# Varying a minibinder against a Paenibacillus phage protein

The binder covered a helical surface of a phage protein from Paenibacillus, where leucines, alanines, methionines and aromatic rings lie among charged and polar side chains.

Target sequence: MKNRSEMTLLELLELYQNEKKAFEKYREDTFMKDVDEKDEVTRKRHFKEYEELQLEVMNIACFIAEKLLK

Starting binder, 93 residues: DRAEILLRLAAHLAAMIARLYELGPDRAAAWQRADRRAFRILSRVGRRLRGPGDEVVEVVLRGRPVRMSRRLARAFARNLPPDQQPRYAPYLD

The predicted pose of the binder on its target:
Amino acid sequence: MKNRSEMTLLELLELYQNEKKAFEKYREDTFMKDVDEKDEVTRKRHFKEYEELQLEVMNIACFIAEKLLK
Amino acid sequence: DRAEILLRLAAHLAAMIARLYELGPDRAAAWQRADRRAFRILSRVGRRLRGPGDEVVEVVLRGRPVRMSRRLARAFARNLPPDQQPRYAPYLD
Repeated sequence: MKNRSEMTLLELLELYQNEKKAFEKYREDTFMKDVDEKDEVTRKRHFKEYEELQLEVMNIACFIAEKLLK
Repeated sequence: DRAEILLRLAAHLAAMIARLYELGPDRAAAWQRADRRAFRILSRVGRRLRGPGDEVVEVVLRGRPVRMSRRLARAFARNLPPDQQPRYAPYLD
């Protein structure tokens, strides 16, 4: 978290794009294509991982936006 | 361009909030802190990027009304998957 306060805008945008890409790949590879999703344990794990990755992207986007709104 | 970056970030934030609505409001309850932060940003960007002639529209995200310029609402709608875009068709023109 404090590492982001030391990053340039360019570095932050690169981080944002990398995390966005990782989330989109995870969503496509697991959440949208899981044809065997009758297993409740697996479904809950995929939802948790989906939420964690999207939360990370949201936090980075919020951080950049707040920096620019100053 | 600072304004364009803000527009793109805000549009993506709104789309991510709408995506969580796809999963159901109860499943997104654990995200309340991030949601509140994101909604605050959407309000600030909506006021900052409002230009002459930009109308303000109201977009409901996760049961909460958000005032956006039409420009931001269009950007938000275009960030959604194609199967969700018809829900927001008025903003896509």

Every structure and binding outcome here was computed, and none was measured. Mutations always refer to the binder.

## 1. W31G, D35P, I41V

In predicted binding, this variant was neither a gain nor a loss against the start. G31 gave up the tryptophan's packing on target E51, Q54, L55 and M58, while P35 picked up L55 and M58, perhaps compensating. The shorter V41 kept target C62 and E66 but lost A65. The starting design stayed.

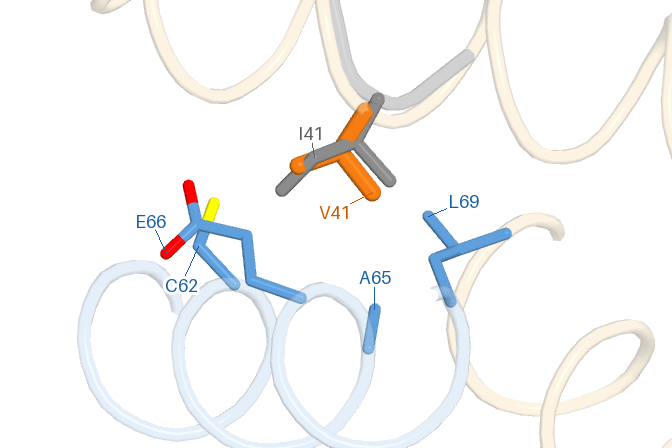
I41V beside target C62, A65, E66 and L69, with the old side chain gray, the new one orange and target residues blue. In every panel, a dashed line is a polar contact in that particular model; the discussion ignores those that don't recur across predictions.

## 2. L6N, L9I, R27N, R48M

The predicted effect was strongly unfavorable. In the first helix, polar N6 lost target A65 and L69, and I9 lost Y16 and A65. M48 could not replace the arginine's hydrogen bond to the target L69 backbone. Asparagine probably suited this nonpolar patch poorly, though no mutation was isolated.

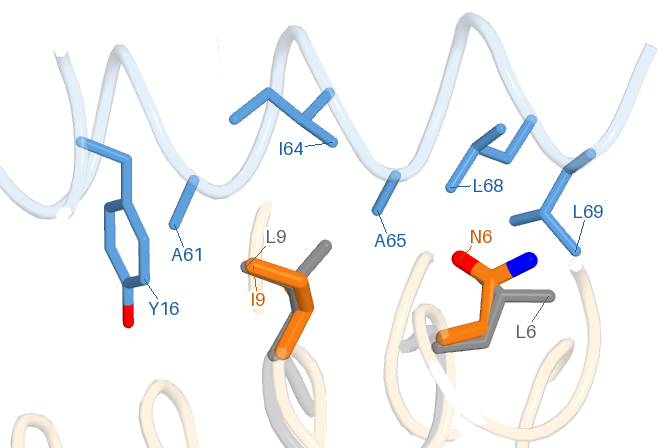
L9I and L6N near target Y16, A65, L68 and L69.

## 3. L9Y, R27I, R37V, R44M

These mutations heavily disfavored modelled binding, and no reliable pose emerged. Binder L9 had nestled among target Y16, A61, I64 and A65, where tyrosine may be too bulky. The arginines that had bonded to target E66 and L69 were also gone.

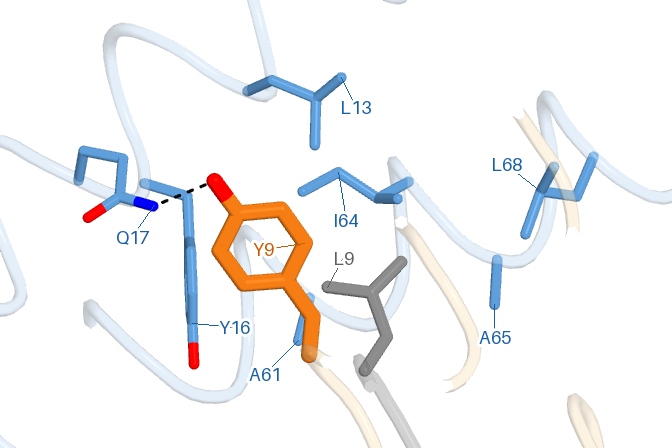
L9Y among target Y16, A61, I64 and A65.

## 4. I5F, L13K, I41T

Predicted affinity fell sharply, and the binder could not be placed with confidence. Binder L13 and I41 had both rested on target C62 from neighboring helices. Putting a charge and a hydroxyl there plausibly spoiled the packing, while F5 added bulk where isoleucine had met target L68.

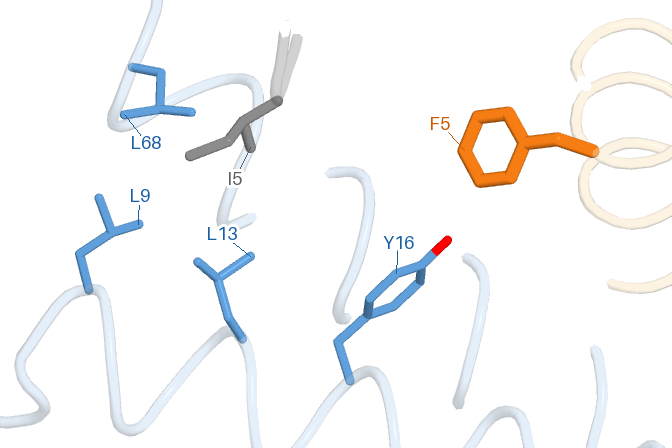
I5F, laid onto the earlier pose, near target L9, L13, Y16 and L68.

## 5. L9A, D35F, I41K

For predicted binding, this was a long step backward, again without a dependable pose. Alanine probably underfilled the space between target Y16 and I64, and lysine brought charge to the site by target C62 and A65.

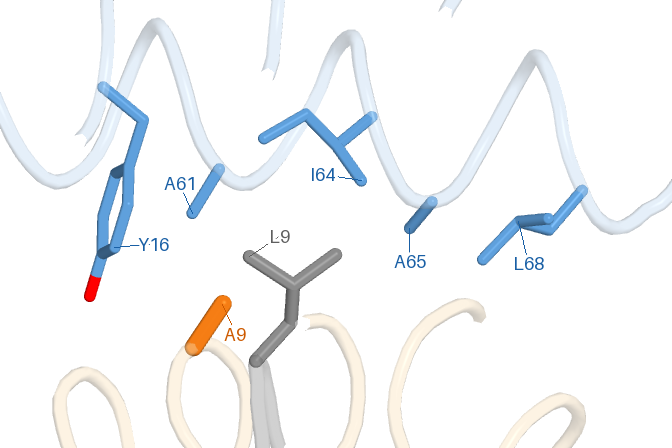
L9A facing target Y16, A61, I64 and A65.

## 6. H12F, G24H, A28S, W31A

The computed effect was favorable. F12 lost the histidine's hydrogen bond to target Y16 but kept its packing and added V57 and A61, as suits a nonpolar ring. In the loop, H24 reached target F47 and S28 hydrogen-bonded to E51. Together these apparently outweighed A31's loss of target Q54 and M58. This became the best design so far.

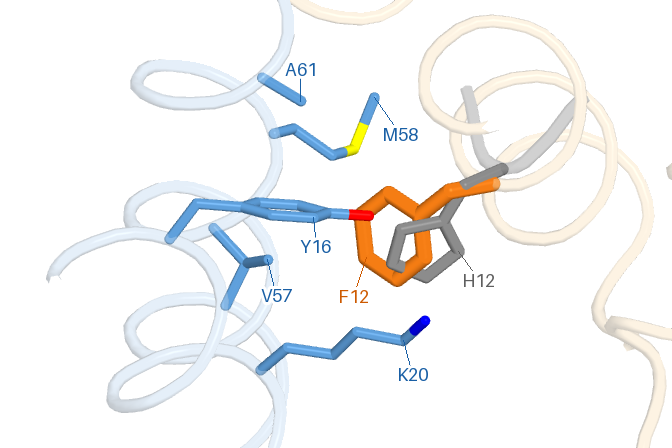
H12F beside target Y16, K20, V57 and A61.

## 7. M16A, R19Q, L23D

These changes in and around the binding region favored predicted binding. Q19 gave up a salt bridge to target E24, but escaped the like charge of target R27 and hydrogen-bonded to Y50, as did binder Y21. The smaller A16 left target F23, which binder F12 now reached along with M58, perhaps using the freed room. D23 made no lasting contact. All three were carried forward in the new best design so far.

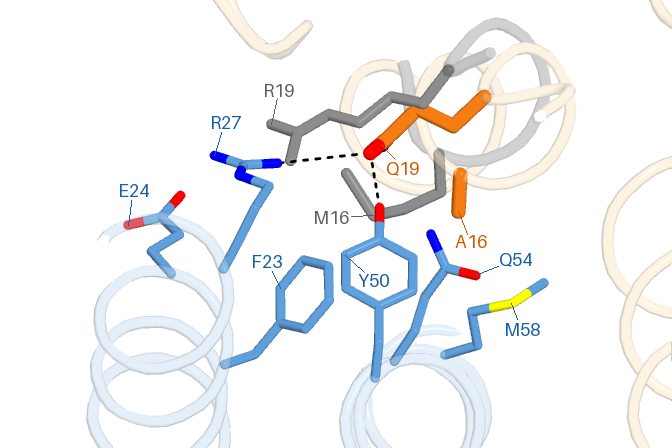
R19Q and M16A near target F23, E24, R27, Y50 and Q54.

## 8. A3V, Y21R, H24G, S28A

Predicted affinity went down. Binder Y21 and H24 had both packed on target F31 and F47, with Y21 also bonding to Y50. R21 retained only F47, G24 touched nothing steadily, and A28 lost the hydrogen bonds to target E51. The loop's weakened grip was the likely cause.

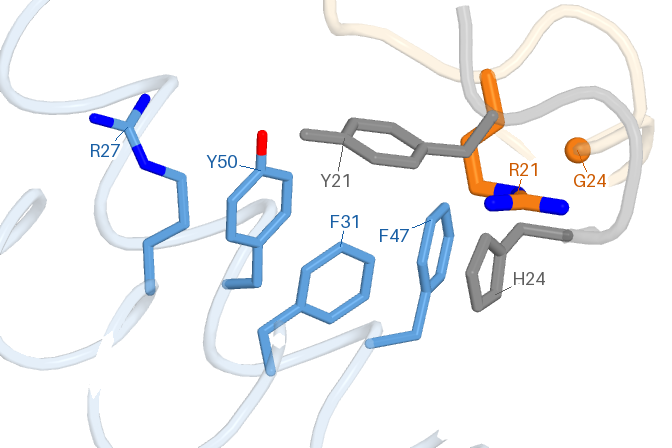
Y21R and H24G beside target F31, F47 and Y50.

## 9. Q32E, S43R, R87Q

In modelled binding, this was a step backward from the best design so far. None of these positions steadily touched the target before or after. Binder Q19 and Y21 lost their hydrogen bonds to target Y50, but the contacts did not show why.

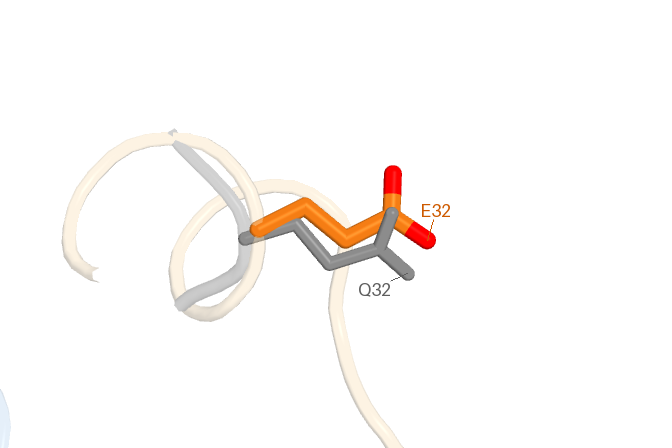
Q32E, with no target residue close enough to draw.

## 10. R2Q, L6I, Q19N

The predicted effect was neutral. Q2 still packed on target L68, I6 kept L68 and L69 while losing A65, and N19 preserved the hydrogen bond to Y50. Similar chemistry seemed sufficient, but the mutations were not adopted.

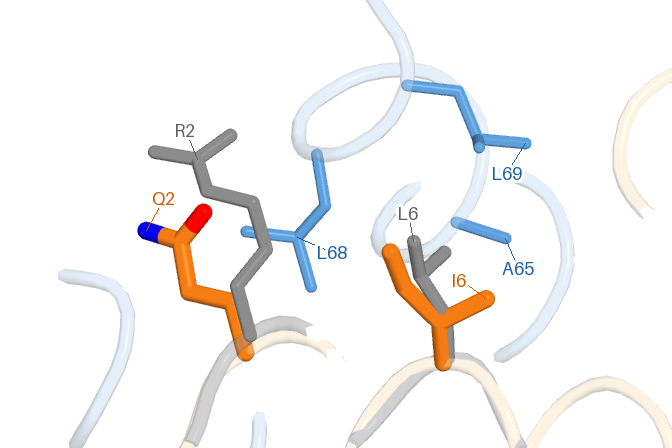
L6I and R2Q near target A65, L68 and L69.

## 11. R37P, I41K, R44K

These second-helix mutations disfavored computed binding, and the binder took a different pose. P37 lost the salt bridge to target E66, K41 moved toward M58 and N59, and K44 let go of L69. Proline may also have distorted the helix.

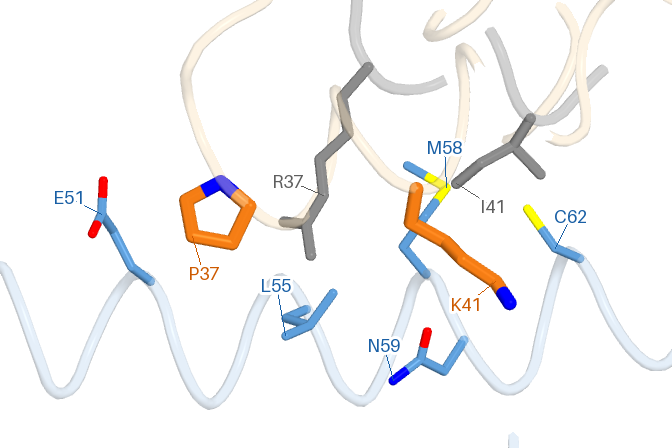
I41K and R37P near target E51, L55, M58, N59 and C62, with the old binder laid onto the new pose.

## 12. L6M, I41L, R44L, P81L

Predicted affinity dropped. M6 and L41 kept their target partners, and L81 added target M32. However, L44 could not hydrogen-bond to the target L69 backbone and only grazed that residue, while binder Y21 lost its bond to target Y50. These losses or subtler changes of shape may have been responsible.

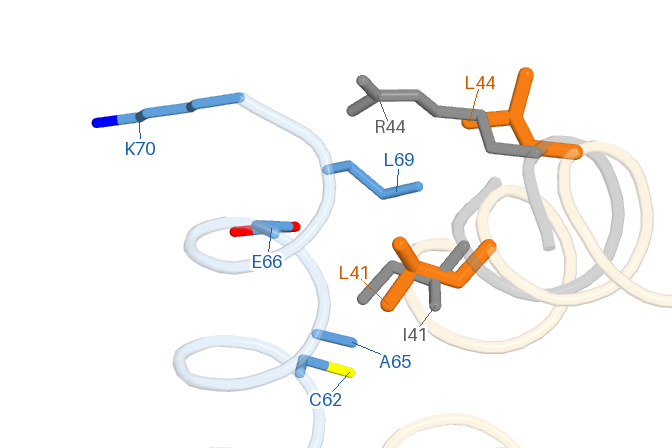
I41L and R44L beside target C62, A65, E66, L69 and K70.

## 13. L13E, P25L, R27S

In predicted binding, this was a large step backward. E13 hydrogen-bonded to the target C62 backbone, but placed a carboxylate against nonpolar M58 and A61, where shedding water was probably costly. Neither loop replacement held the target, and binder Y21 lost target F31 and its bond to Y50.

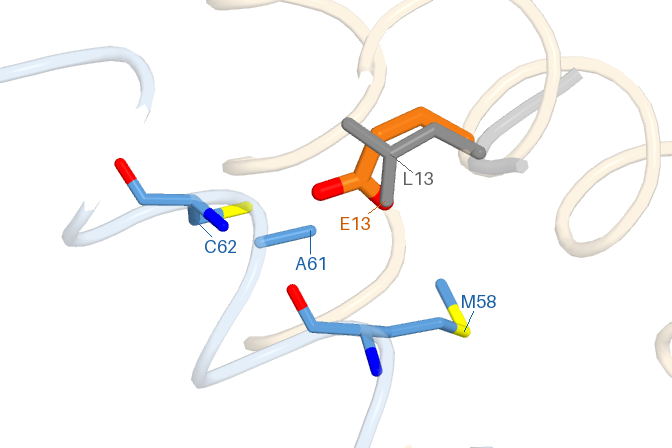
L13E against target M58, A61 and C62.

## 14. L6F, L13I, R48H, N79Q

The modelled effect was very unfavorable. F6 lost target A65, I13 lost M58 and C62, and H48 lacked the hydrogen bond to L69. Positions 6 and 13 stayed hydrophobic, suggesting that shape mattered too.

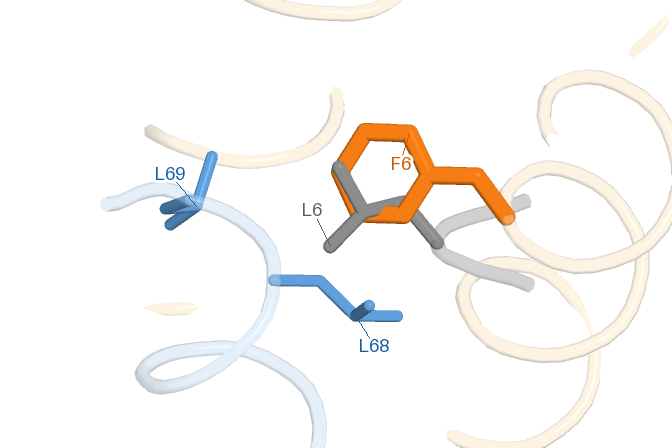
L6F near target L68 and L69, with the old binder laid onto the new pose.

## 15. I5R, L9I, H24A, R48Y

These interface mutations had a neutral influence on predicted binding and were not kept. R5 lost target L68, I9 lost A65, A24 lost F31, and Y48 packed on L69 without a hydrogen bond. Both bonds to target Y50 also went. Binder D23 gained a salt bridge to target R43 and packing on F47, possibly compensating. The tolerance of L9I here made it a less likely culprit in variant 2.

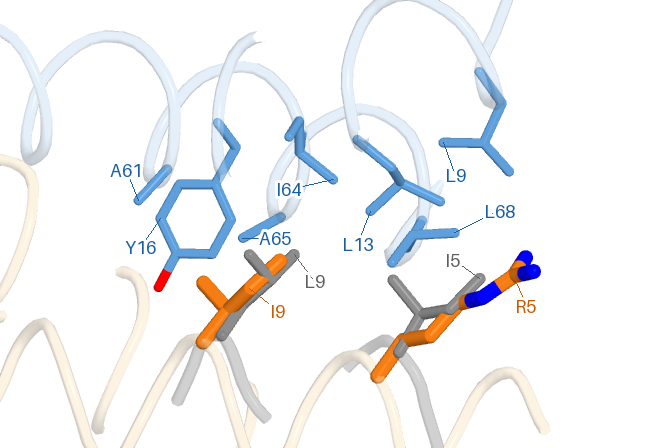
L9I and I5R near target L13, Y16, I64 and L68.

## 16. I41D, R48F, P81N

Predicted affinity plunged, with no trustworthy pose. Aspartate replaced an isoleucine that had packed on target C62, A65 and E66, so burial and repulsion from E66 were plausible costs. R48F seemed less suspect, since tyrosine had been tolerated there.

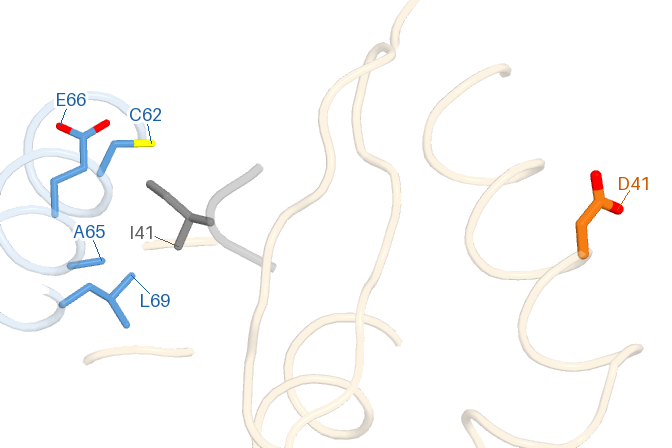
I41D, laid onto the earlier pose, beside target C62, A65, E66 and L69.

## 17. R2S, F12L, S28D, R37L

For computed binding, this was a major setback, and the pose shifted. L12 merely brushed target Y16, V57 and M58, where the ring had packed broadly. D28 lost the bonds to target E51, perhaps through repulsion, L37 lost the salt bridge to E66, and S2 hardly reached L68.

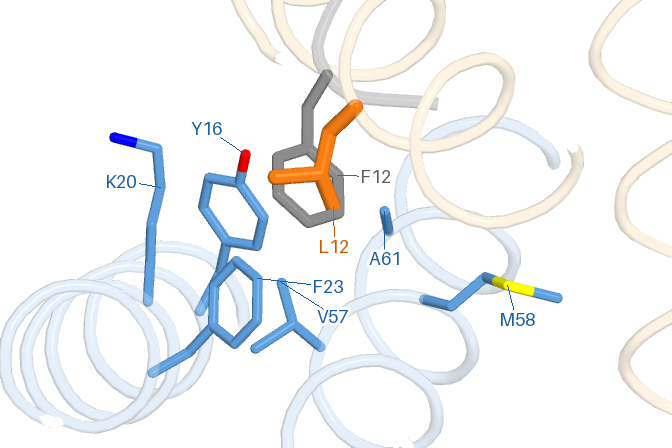
F12L among target Y16, K20, F23, V57 and M58.

## 18. F12H, Q19L, Y21R, H24G

The predicted effect was strongly unfavorable. H12 regained its hydrogen bond to target Y16 but lost F23 and M58. L19 bonded to target Y50 through its backbone, while R21 lost Y50 and G24 lost F31 and F47. New salt bridges elsewhere apparently could not replace the aromatic packing.

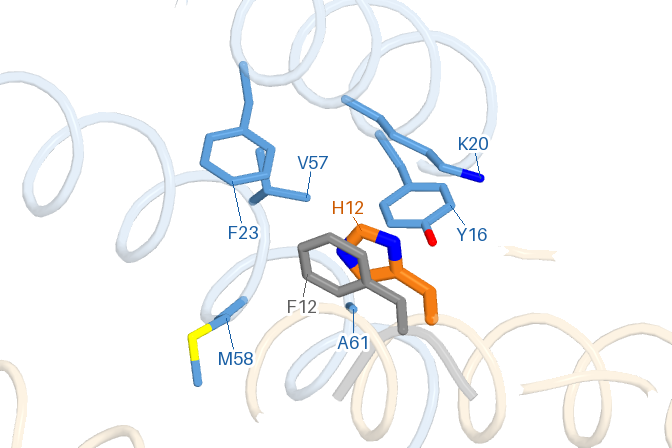
F12H among target Y16, K20, F23, V57 and M58.

## The final design

Variant 7 was the best overall, with a confidently modelled interface and better predicted binding than the start. It carried H12F, M16A, R19Q, L23D, G24H, A28S and W31A.

Final sequence: DRAEILLRLAAFLAAAIAQLYEDHPDRSAAAQRADRRAFRILSRVGRRLRGPGDEVVEVVLRGRPVRMSRRLARAFARNLPPDQQPRYAPYLD

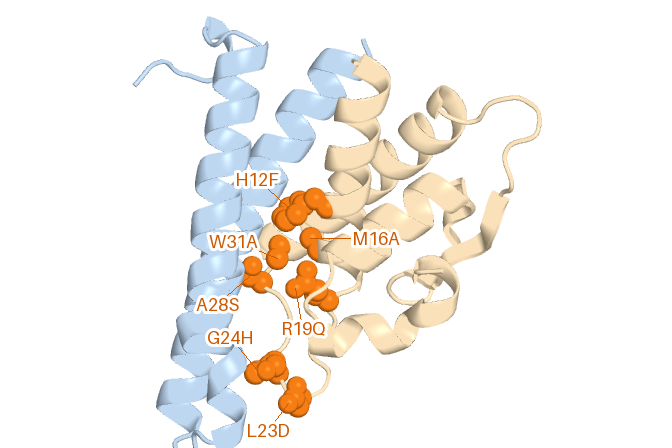
The final complex, with the target pale blue, the binder pale orange and side chains that differ from the start as orange spheres.

## What the target wants

Because mutations came in groups, single-position preferences remained inferences. The predictions favored aliphatic side chains along the target's A61 to L69 stretch: leucine or isoleucine at binder positions 6 and 9, leucine at 13, and isoleucine or valine at 41. They also favored phenylalanine at 12, spanning target Y16, F23, V57 and M58, with a small neighbor at 16.

In the binder's loop, the favored combination was an amide at 19 near target Y50, tyrosine at 21 and histidine at 24 against F31 and F47, and serine at 28 for E51. Binder R37 and R44 supplied bonds to target E66 and L69, while positions 2, 5 and 48 allowed some variation.

The predictions argued against charge at binder positions 13 and 41, much larger or smaller residues at 9, asparagine or phenylalanine at 6, proline at 37, and giving up the rings of F12 and Y21.